A tryptophan on one of the target's strands marks the site considered here, with hydrophobic and charged side chains around it and loops nearby. The target is acetolactate synthase, possibly a single domain of it, and the binder is a nanobody. All structures and binding effects are computed predictions, and none has been measured.

Target sequence: MKLAAALVLAATPALAIDVPSGQPVDLQEVLVDEIGAETWLRFRFTAPQIARDGGHIGHAQAGPDMAFLCDTLVIPYMAQYALAGDMIVISLADRVTEFGAVDPDATQFFEAFRVNGDTCIWEAL

Starting nanobody sequence: QVQLVESGGGLVQAEGSLRLSCLVSGDISDNNALGWYRQAPGKQREFVARITGDGSTKYADSVRGRFTISKDNSKKTLYLQMGSLQPEDTAVYYCRLLFDDDYWGQGTQVTVSS

Co-folded model of the target and the binder:
Amino acid sequence: MKLAAALVLAATPALAIDVPSGQPVDLQEVLVDEIGAETWLRFRFTAPQIARDGGHIGHAQAGPDMAFLCDTLVIPYMAQYALAGDMIVISLADRVTEFGAVDPDATQFFEAFRVNGDTCIWEAL
Amino acid sequence: QVQLVESGGGLVQAEGSLRLSCLVSGDISDNNALGWYRQAPGKQREFVARITGDGSTKYADSVRGRFTISKDNSKKTLYLQMGSLQPEDTAVYYCRLLFDDDYWGQGTQVTVSS
Repeated sequence: MKLAAALVLAATPALAIDVPSGQPVDLQEVLVDEIGAETWLRFRFTAPQIARDGGHIGHAQAGPDMAFLCDTLVIPYMAQYALAGDMIVISLADRVTEFGAVDPDATQFFEAFRVNGDTCIWEAL
Repeated sequence: QVQLVESGGGLVQAEGSLRLSCLVSGDISDNNALGWYRQAPGKQREFVARITGDGSTKYADSVRGRFTISKDNSKKTLYLQMGSLQPEDTAVYYCRLLFDDDYWGQGTQVTVSS
């Protein structure tokens, strides 16, 4: 398959993130993915409570969490590391997953955003 | 399990037209962003076009004005209308989900003869 020209940036924030649902989330990695002439930044998080088996957080609750992460973590992260992107893709997975690998047991949710100043503007699904 | 199945490829004369389809099946969220890529023999796979859930489109410069990407959500089908085809457009064409992890179709061959 085509390999994206992605740079893997270390995910190092040790700060606790209080998302609206109260669920625990941790940043797994940040990928820089080129889609044509556009740069898409993929912020991949783990969120065990979205699991189909044993979890209780569905997409309706996780959506606001991802929007909150965009405003409160992604925007500062981009400033700290001098990153720019045309699209921000935030994902939650119930376990650590490898980008580009199929994991049929994993639950993942995605939301996409564009940055406007200090805020993320949600893109329709 | 998600599957992407391309169709509509074939042999066409230069300056001809062809429409590719990509049927998206499986358990995915509606209105995912979708794209077309192509790979000519001995070359790396390259971006052709993408369409987002709101219908916004972007094209590679090499195809702008000649190709049109579209989708029909009711049929779960992505399209690529290719016009003014040239021999340089000869490639295997792949569809791809863009928001989800890296799902690709198997590809469909397009061959443009002079």

Numbering is sequential along each chain and follows no antibody scheme. In the starting model, the binder's CDR3 loop lies against target Trp40 and hydrogen-bonds through its backbone to target Arg42, while CDR2 meets target Glu38. Each variant carries a single new mutation and is compared with the running best, initially the starting nanobody.

G53F replaces binder Gly53, a CDR2 residue that only grazes target Ala124 and Leu125. Predicted binding strength is far lower than for the running best. The variant has no reliably modelled position on the target. The loop may lack room for a phenyl ring, or may need a backbone conformation that glycine adopts most easily.

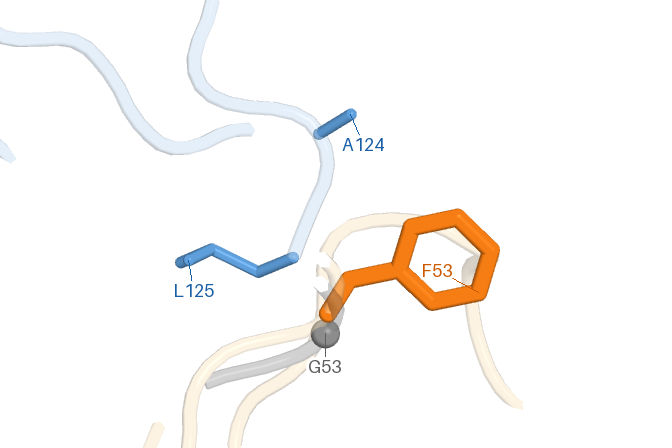
G53F beside target Ala124 and Leu125, with the old side chain gray, the new one orange and target residues blue. Throughout, dashed lines are the polar contacts of just the one model drawn; some don't hold up in repeat predictions, and the text doesn't count them.

T52L alters the neighboring CDR2 residue, Thr52, which lightly brushes target Met87. The predicted verdict is that it stabilizes binding. Leu52 rests against both Trp40 and Met87 of the target, and its longer, nonpolar side chain probably covers a hydrophobic patch that threonine hardly reaches. In CDR3, binder Asp101 gains a hydrogen bond to target Gln108, and binder Asp102 meets target Phe99. T52L is carried forward as the running best.

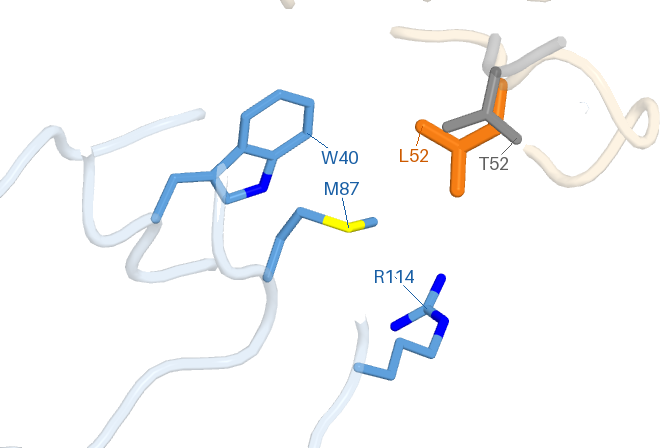
T52L with target Trp40, Met87 and Arg114.

R96Y changes binder Arg96 in CDR3, which forms a salt bridge with target Asp33 while lying near the like charge of target Arg42. In the model, what it does is greatly reduce binding. No dependable complex emerges. Tyrosine removes the possible repulsion but also the ion pair, and its rigid ring may fit poorly where a flexible chain lay.

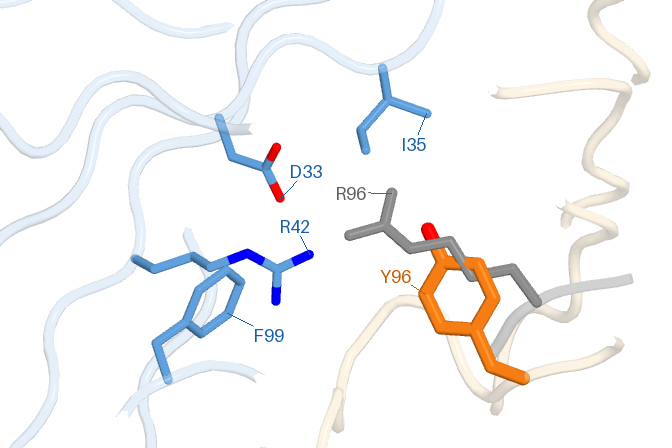
R96Y among target Asp33, Ile35, Arg42 and Phe99.

R96L puts an aliphatic side chain in place of the same arginine, the partner of target Asp33. This change is predicted to hurt severely. The binder's placement is again uncertain. Since leucine has no ring, aromatic bulk cannot be the whole explanation, and the loss of arginine's charge or reach is a likelier common cause.

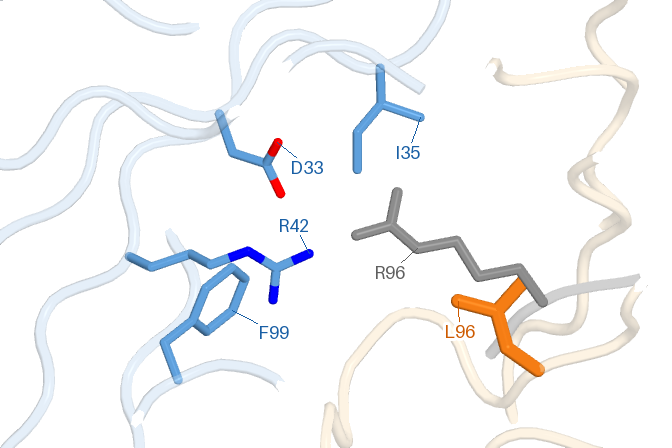
R96L with target Asp33, Ile35, Arg42 and Phe99.

K58Y replaces binder Lys58 in CDR2, which lies against target Glu38. It is expected to render the binder much less potent at binding than the running best. Tyr58 still touches Glu38, while binder Asp101 loses its hydrogen bond to target Gln108. These modest differences hardly explain so large an effect, although a positive charge may suit the nearby carboxylate even without a salt bridge.

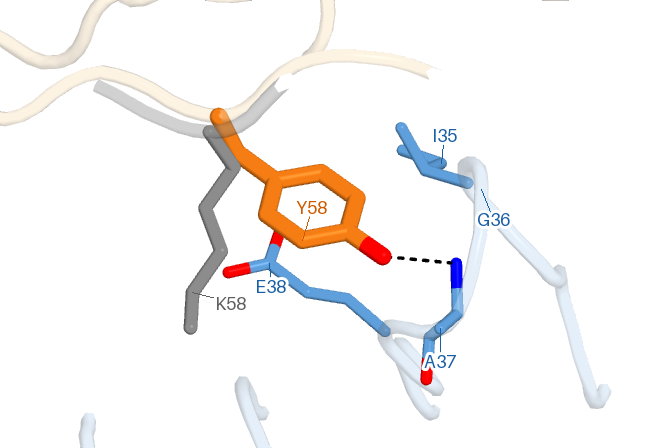
K58Y beside target Ile35, Gly36, Ala37 and Glu38.

L98V shortens binder Leu98 in CDR3, whose side chain contacts target Ile35 and Trp40 and whose backbone hydrogen-bonds to target Arg42. The variant shows far poorer predicted binding. The model cannot place it with any certainty. Valine is also hydrophobic, but it branches closer to the backbone and probably cannot fill the same space against the tryptophan.

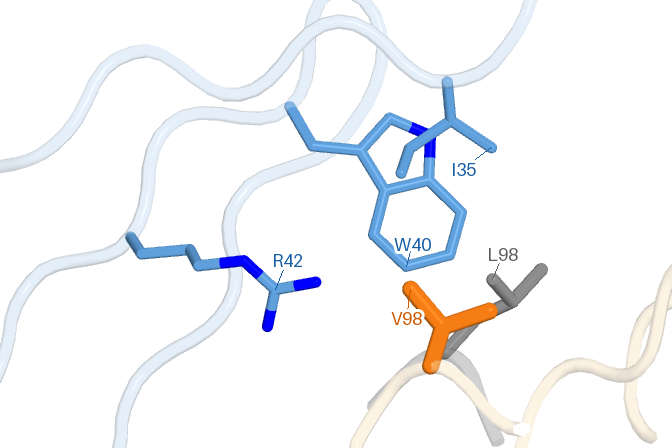
L98V with target Ile35, Trp40 and Arg42.

D101V removes the carboxylate of binder Asp101 in CDR3, which in the running best forms a salt bridge with target Arg44, hydrogen-bonds to target Gln108 and touches target Phe99. Computed binding strength falls far below that of the running best. No trustworthy binding mode is found. Valine can supply neither polar interaction, which plausibly accounts for the loss.

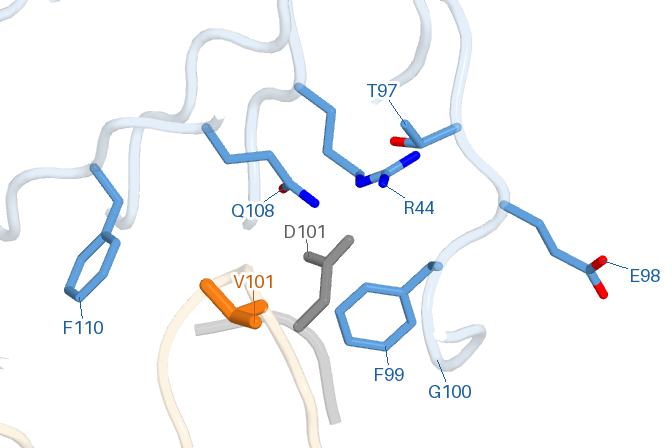
D101V amid target residues including Arg44, Phe99, Gln108 and Phe110.

R50E reverses the charge of binder Arg50 in CDR2, which touches target Ile35, forms a salt bridge with target Glu38 and sits near target Arg114. The computed verdict is strong destabilization of binding. The complex is left poorly defined. A glutamate would face the like charge of Glu38, and any attraction to Arg114 apparently fails to compensate.

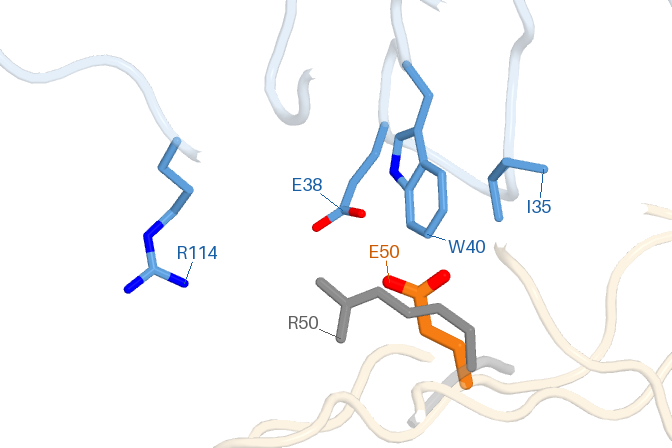
R50E with target Ile35, Glu38, Trp40 and Arg114.

D102G strips the side chain from binder Asp102 in CDR3, which leans on target Phe99. Its predicted effect is to reduce binding. Gly102 makes no lasting contact, and the nanobody docks in a different way. Losing the side chain while adding backbone flexibility may leave the loop less able to hold its arrangement.

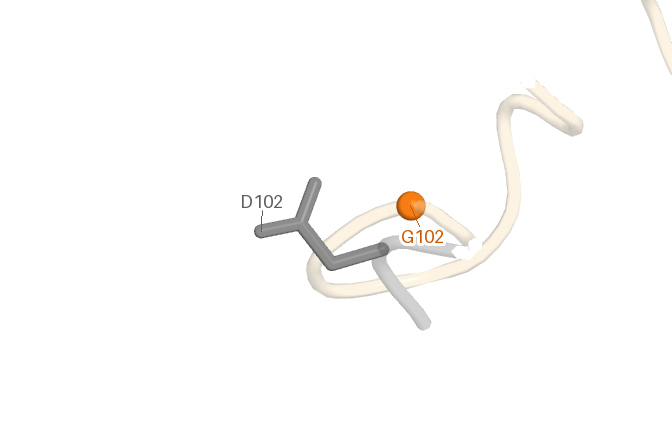
D102G with the old binder laid onto the new pose and no target residue close enough to be drawn.

A33I enlarges binder Ala33, a CDR1 residue in marginal contact with target Trp40. The change is expected to hurt considerably. The model settles on no credible arrangement of the two proteins. A branched side chain here may crowd the tryptophan or the binder's own loops, so a light contact need not mean that there is space to fill.

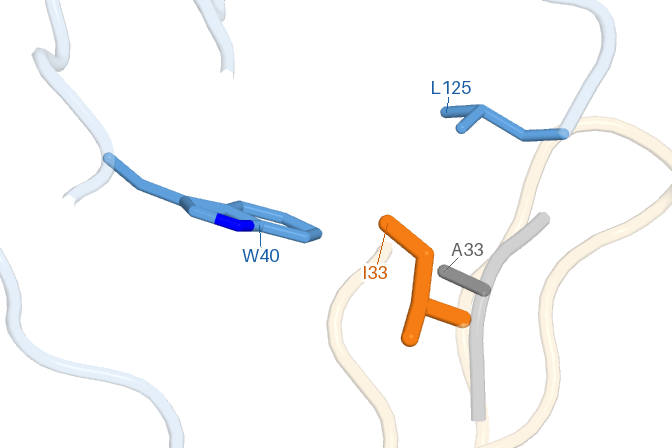
A33I near target Trp40 and Leu125.

R96N returns to binder Arg96, between target Asp33 and Arg42, with a short, neutral, polar side chain. Modelling suggests that it renders the binder far less potent at binding. Asn96 has no persistent target contact. Binder Asp101 loses its links to target Arg44 and Gln108, while binder Asp102 leaves target Phe99 to touch Ala101 and hydrogen-bond to the Gly100 backbone. Polarity alone appears not to replace arginine, which may also help position the rest of CDR3.

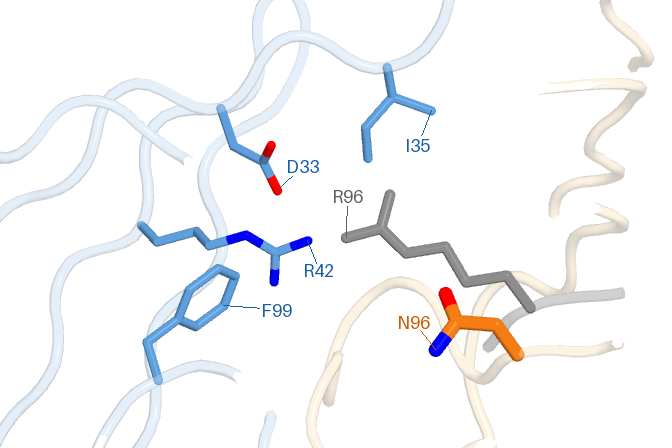
R96N with target Asp33, Ile35, Arg42 and Phe99.

F99V reduces the size of binder Phe99 in CDR3, which contacts target Trp40, Val89 and Ala112 and makes a backbone hydrogen bond to target Arg42. The variant shows better predicted binding. Val99 keeps the Trp40 contact and the backbone bond, and touches target Leu125 in place of Val89 and Ala112. Binder Asp101 loses its bond to target Gln108. The contacts do not clearly explain the gain, though a compact, β-branched residue may sit more easily against the target's strands. F99V joins T52L in the running best.

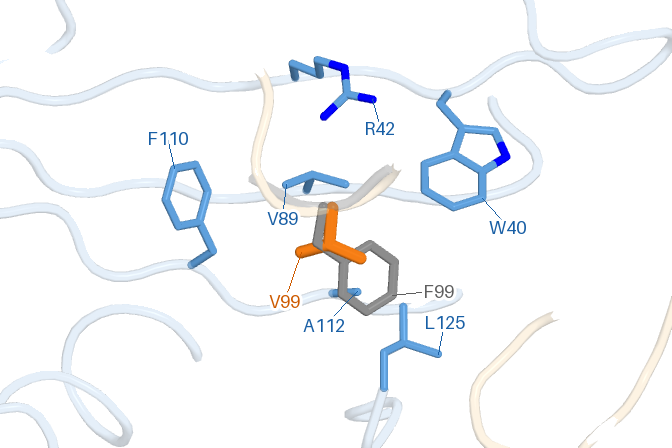
Binder F99V among target Trp40, Arg42, Val89, Phe110, Ala112 and Leu125.

R96F tests a nonpolar ring at binder Arg96, which still pairs with target Asp33 near Arg42. Binding strength is predicted to be much lower than for the running best. Phe96 finds no stable partner on the target. Aromatic, aliphatic and neutral polar replacements have all fared badly, consistent with a preference for a long, positively charged side chain.

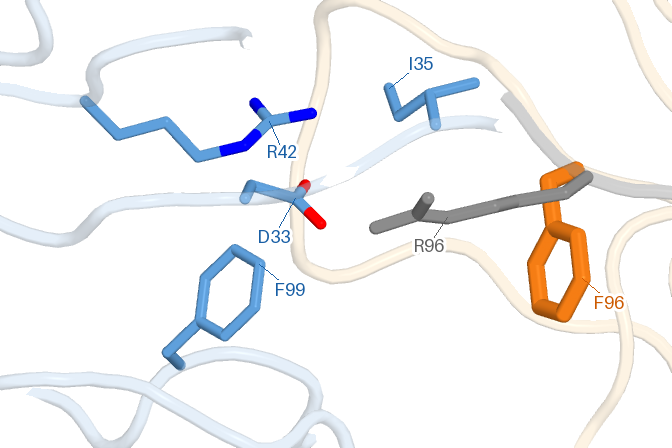
R96F beside target Asp33, Ile35, Arg42 and Phe99.

L98V is now made on the T52L+F99V background, where binder Leu98 retains its contacts with target Ile35 and Trp40 and its backbone bond to Arg42. It is predicted to be strongly destabilizing for binding. As before, no reliable complex is obtained. The smaller neighbor at binder position 99 does not rescue it, suggesting that leucine's shape matters on both backgrounds.

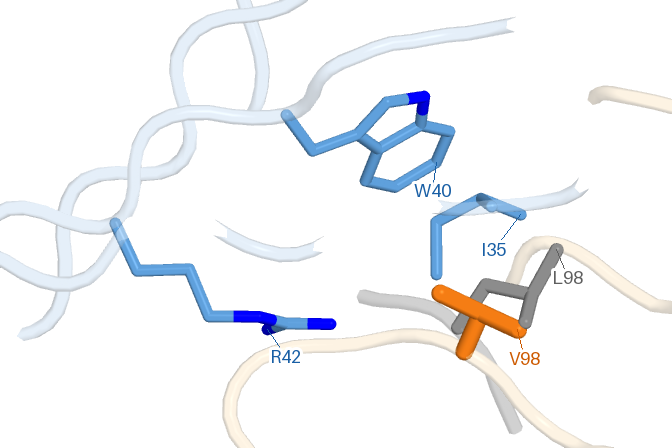
L98V with target Ile35, Trp40 and Arg42 in view.

L52N substitutes an amide for binder Leu52, which in the running best lies on target Trp40. What this does, in the prediction, is sharply reduce binding. The nanobody adopts another docking position, with Asn52 against target His59. Asparagine is close to leucine in size, so the result, together with the earlier comparison to threonine, points to a preference for nonpolar surface here.

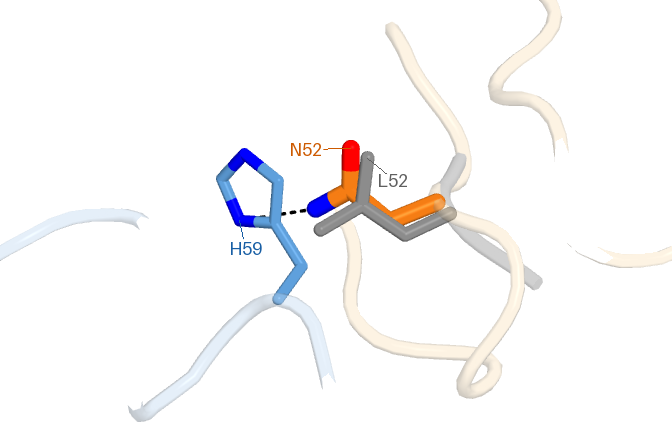
L52N near target His59, with the old binder laid onto the new pose.

D102R reverses the charge of binder Asp102, which by now only skims target Gly100. The change is predicted to help greatly. Arg102 lies along target Ala101, Gln108 and Phe110, and binder Val99 gains contact with target Ala112. The new arginine forms no salt bridge, so its long side chain probably helps by covering surface beyond aspartate's reach. Meanwhile binder Leu98 loses target Ile35, and binder Arg96 loses its salt bridge with target Asp33, indicating that this ion pair is not indispensable. The running best becomes T52L+F99V+D102R.

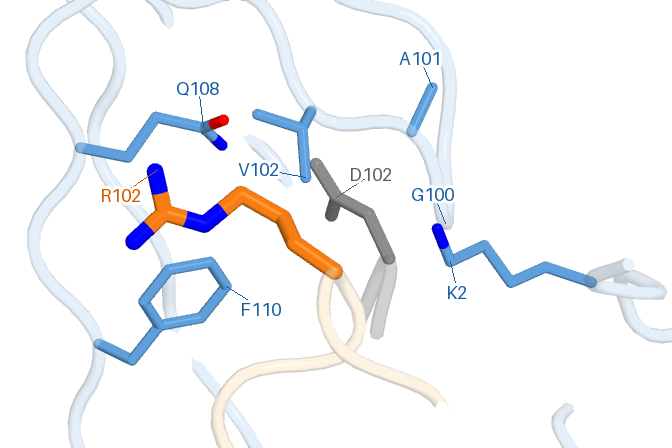
D102R among target Lys2, Gly100, Ala101, Val102, Gln108 and Phe110.

D101N neutralizes binder Asp101, which now touches target Phe99 and hydrogen-bonds to the backbone of target Gly100. It is expected to leave the binder much less potent at binding than the running best. Its position on the target cannot be resolved. Asparagine nearly preserves the shape, so this result and that of D101V suggest that the carboxylate itself matters, perhaps as a stronger hydrogen-bond acceptor.

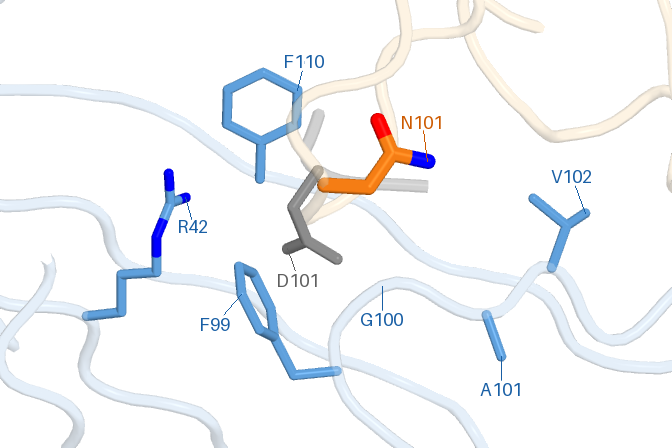
D101N with target residues including Arg42, Phe99, Gly100 and Phe110.

Y103Q exchanges the ring of binder Tyr103, which sits against target Val102 at the end of CDR3, for a flexible amide. The variant shows poorer computed binding. Gln103 holds no consistent contact, and target Phe110 passes from binder Arg102 to binder Val99. Binder Arg96 regains its salt bridge with target Asp33, but this apparently does not offset the lost packing.

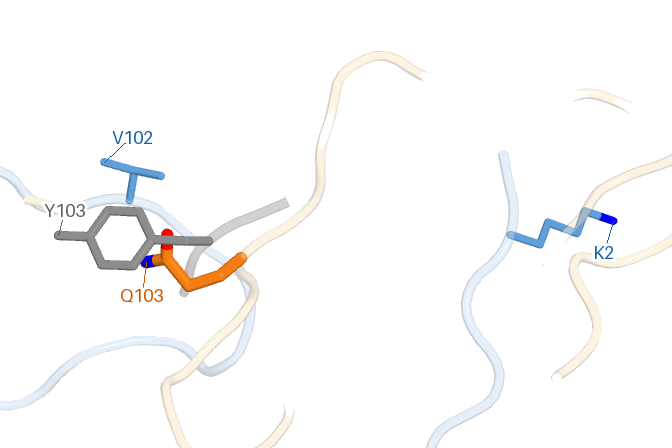
Y103Q beside target Lys2 and Val102.

Y103D places a short, acidic side chain where binder Tyr103 covers target Val102. Predicted binding strength is far lower than for the running best. The nanobody shifts, leaving Asp103 only just in contact with target Gly100. Binder Val99 loses target Ala112, binder Asp101 loses its bond to the target Gly100 backbone, and binder Arg102 loses target Ala101. Both replacements suggest that the ring's packing helps seat the loop, with a small, charged residue the poorer substitute.

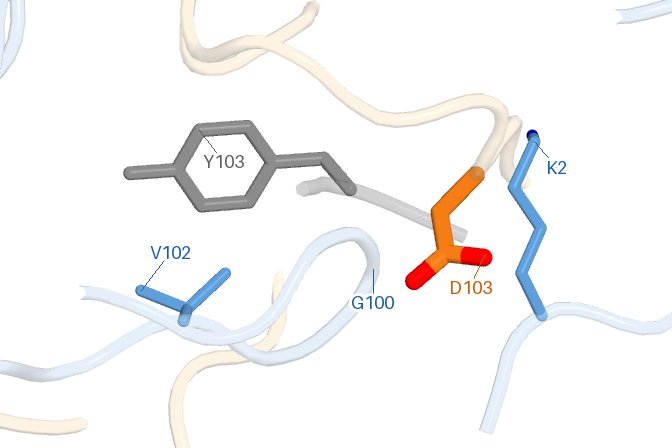
Y103D with target Lys2, Gly100 and Val102.

The best design overall is T52L+F99V+D102R. Its predicted binding is far better than that of the starting nanobody, and its interface is modelled with confidence.

Final sequence: QVQLVESGGGLVQAEGSLRLSCLVSGDISDNNALGWYRQAPGKQREFVARILGDGSTKYADSVRGRFTISKDNSKKTLYLQMGSLQPEDTAVYYCRLLVDDRYWGQGTQVTVSS

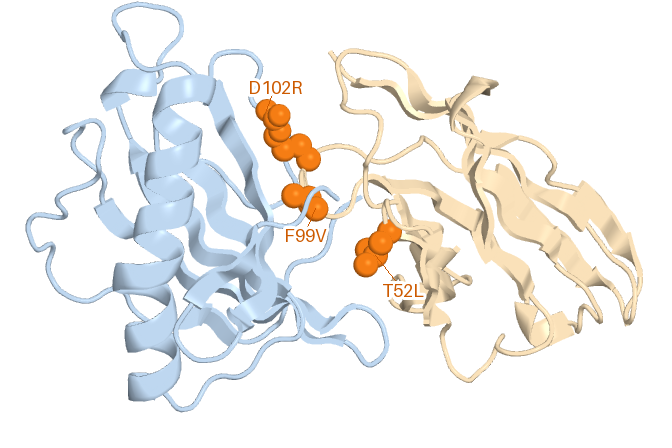
The final complex, with the target pale blue, the binder pale orange and the side chains that differ from the start shown as orange spheres.

For this target, the predictions favor a fitted hydrophobic cover over Trp40, made by leucines at binder positions 52 and 98 and a compact valine at 99, with the backbones of 98 and 99 hydrogen-bonded to target Arg42. Near target Glu38 they favor the positive charges of binder Arg50 and Lys58. They also favor arginine at binder position 96, although its salt bridge is absent from the final model and its role remains uncertain.

Along the target loop from Phe99 to Val102, the predictions favor aspartate at binder position 101, a long arginine at 102 that also reaches target Gln108 and Phe110, and tyrosine at 103. Binder Asp100 and framework residues Arg45, Phe47 and Trp104 add contacts whose importance is untested. The changes to avoid, on this computed evidence, are bulk at binder positions 33 and 53, polar residues at 52 and 103, a shorter side chain at 98, glycine at 102, and removal or reversal of the charges at 50, 58, 96 and 101.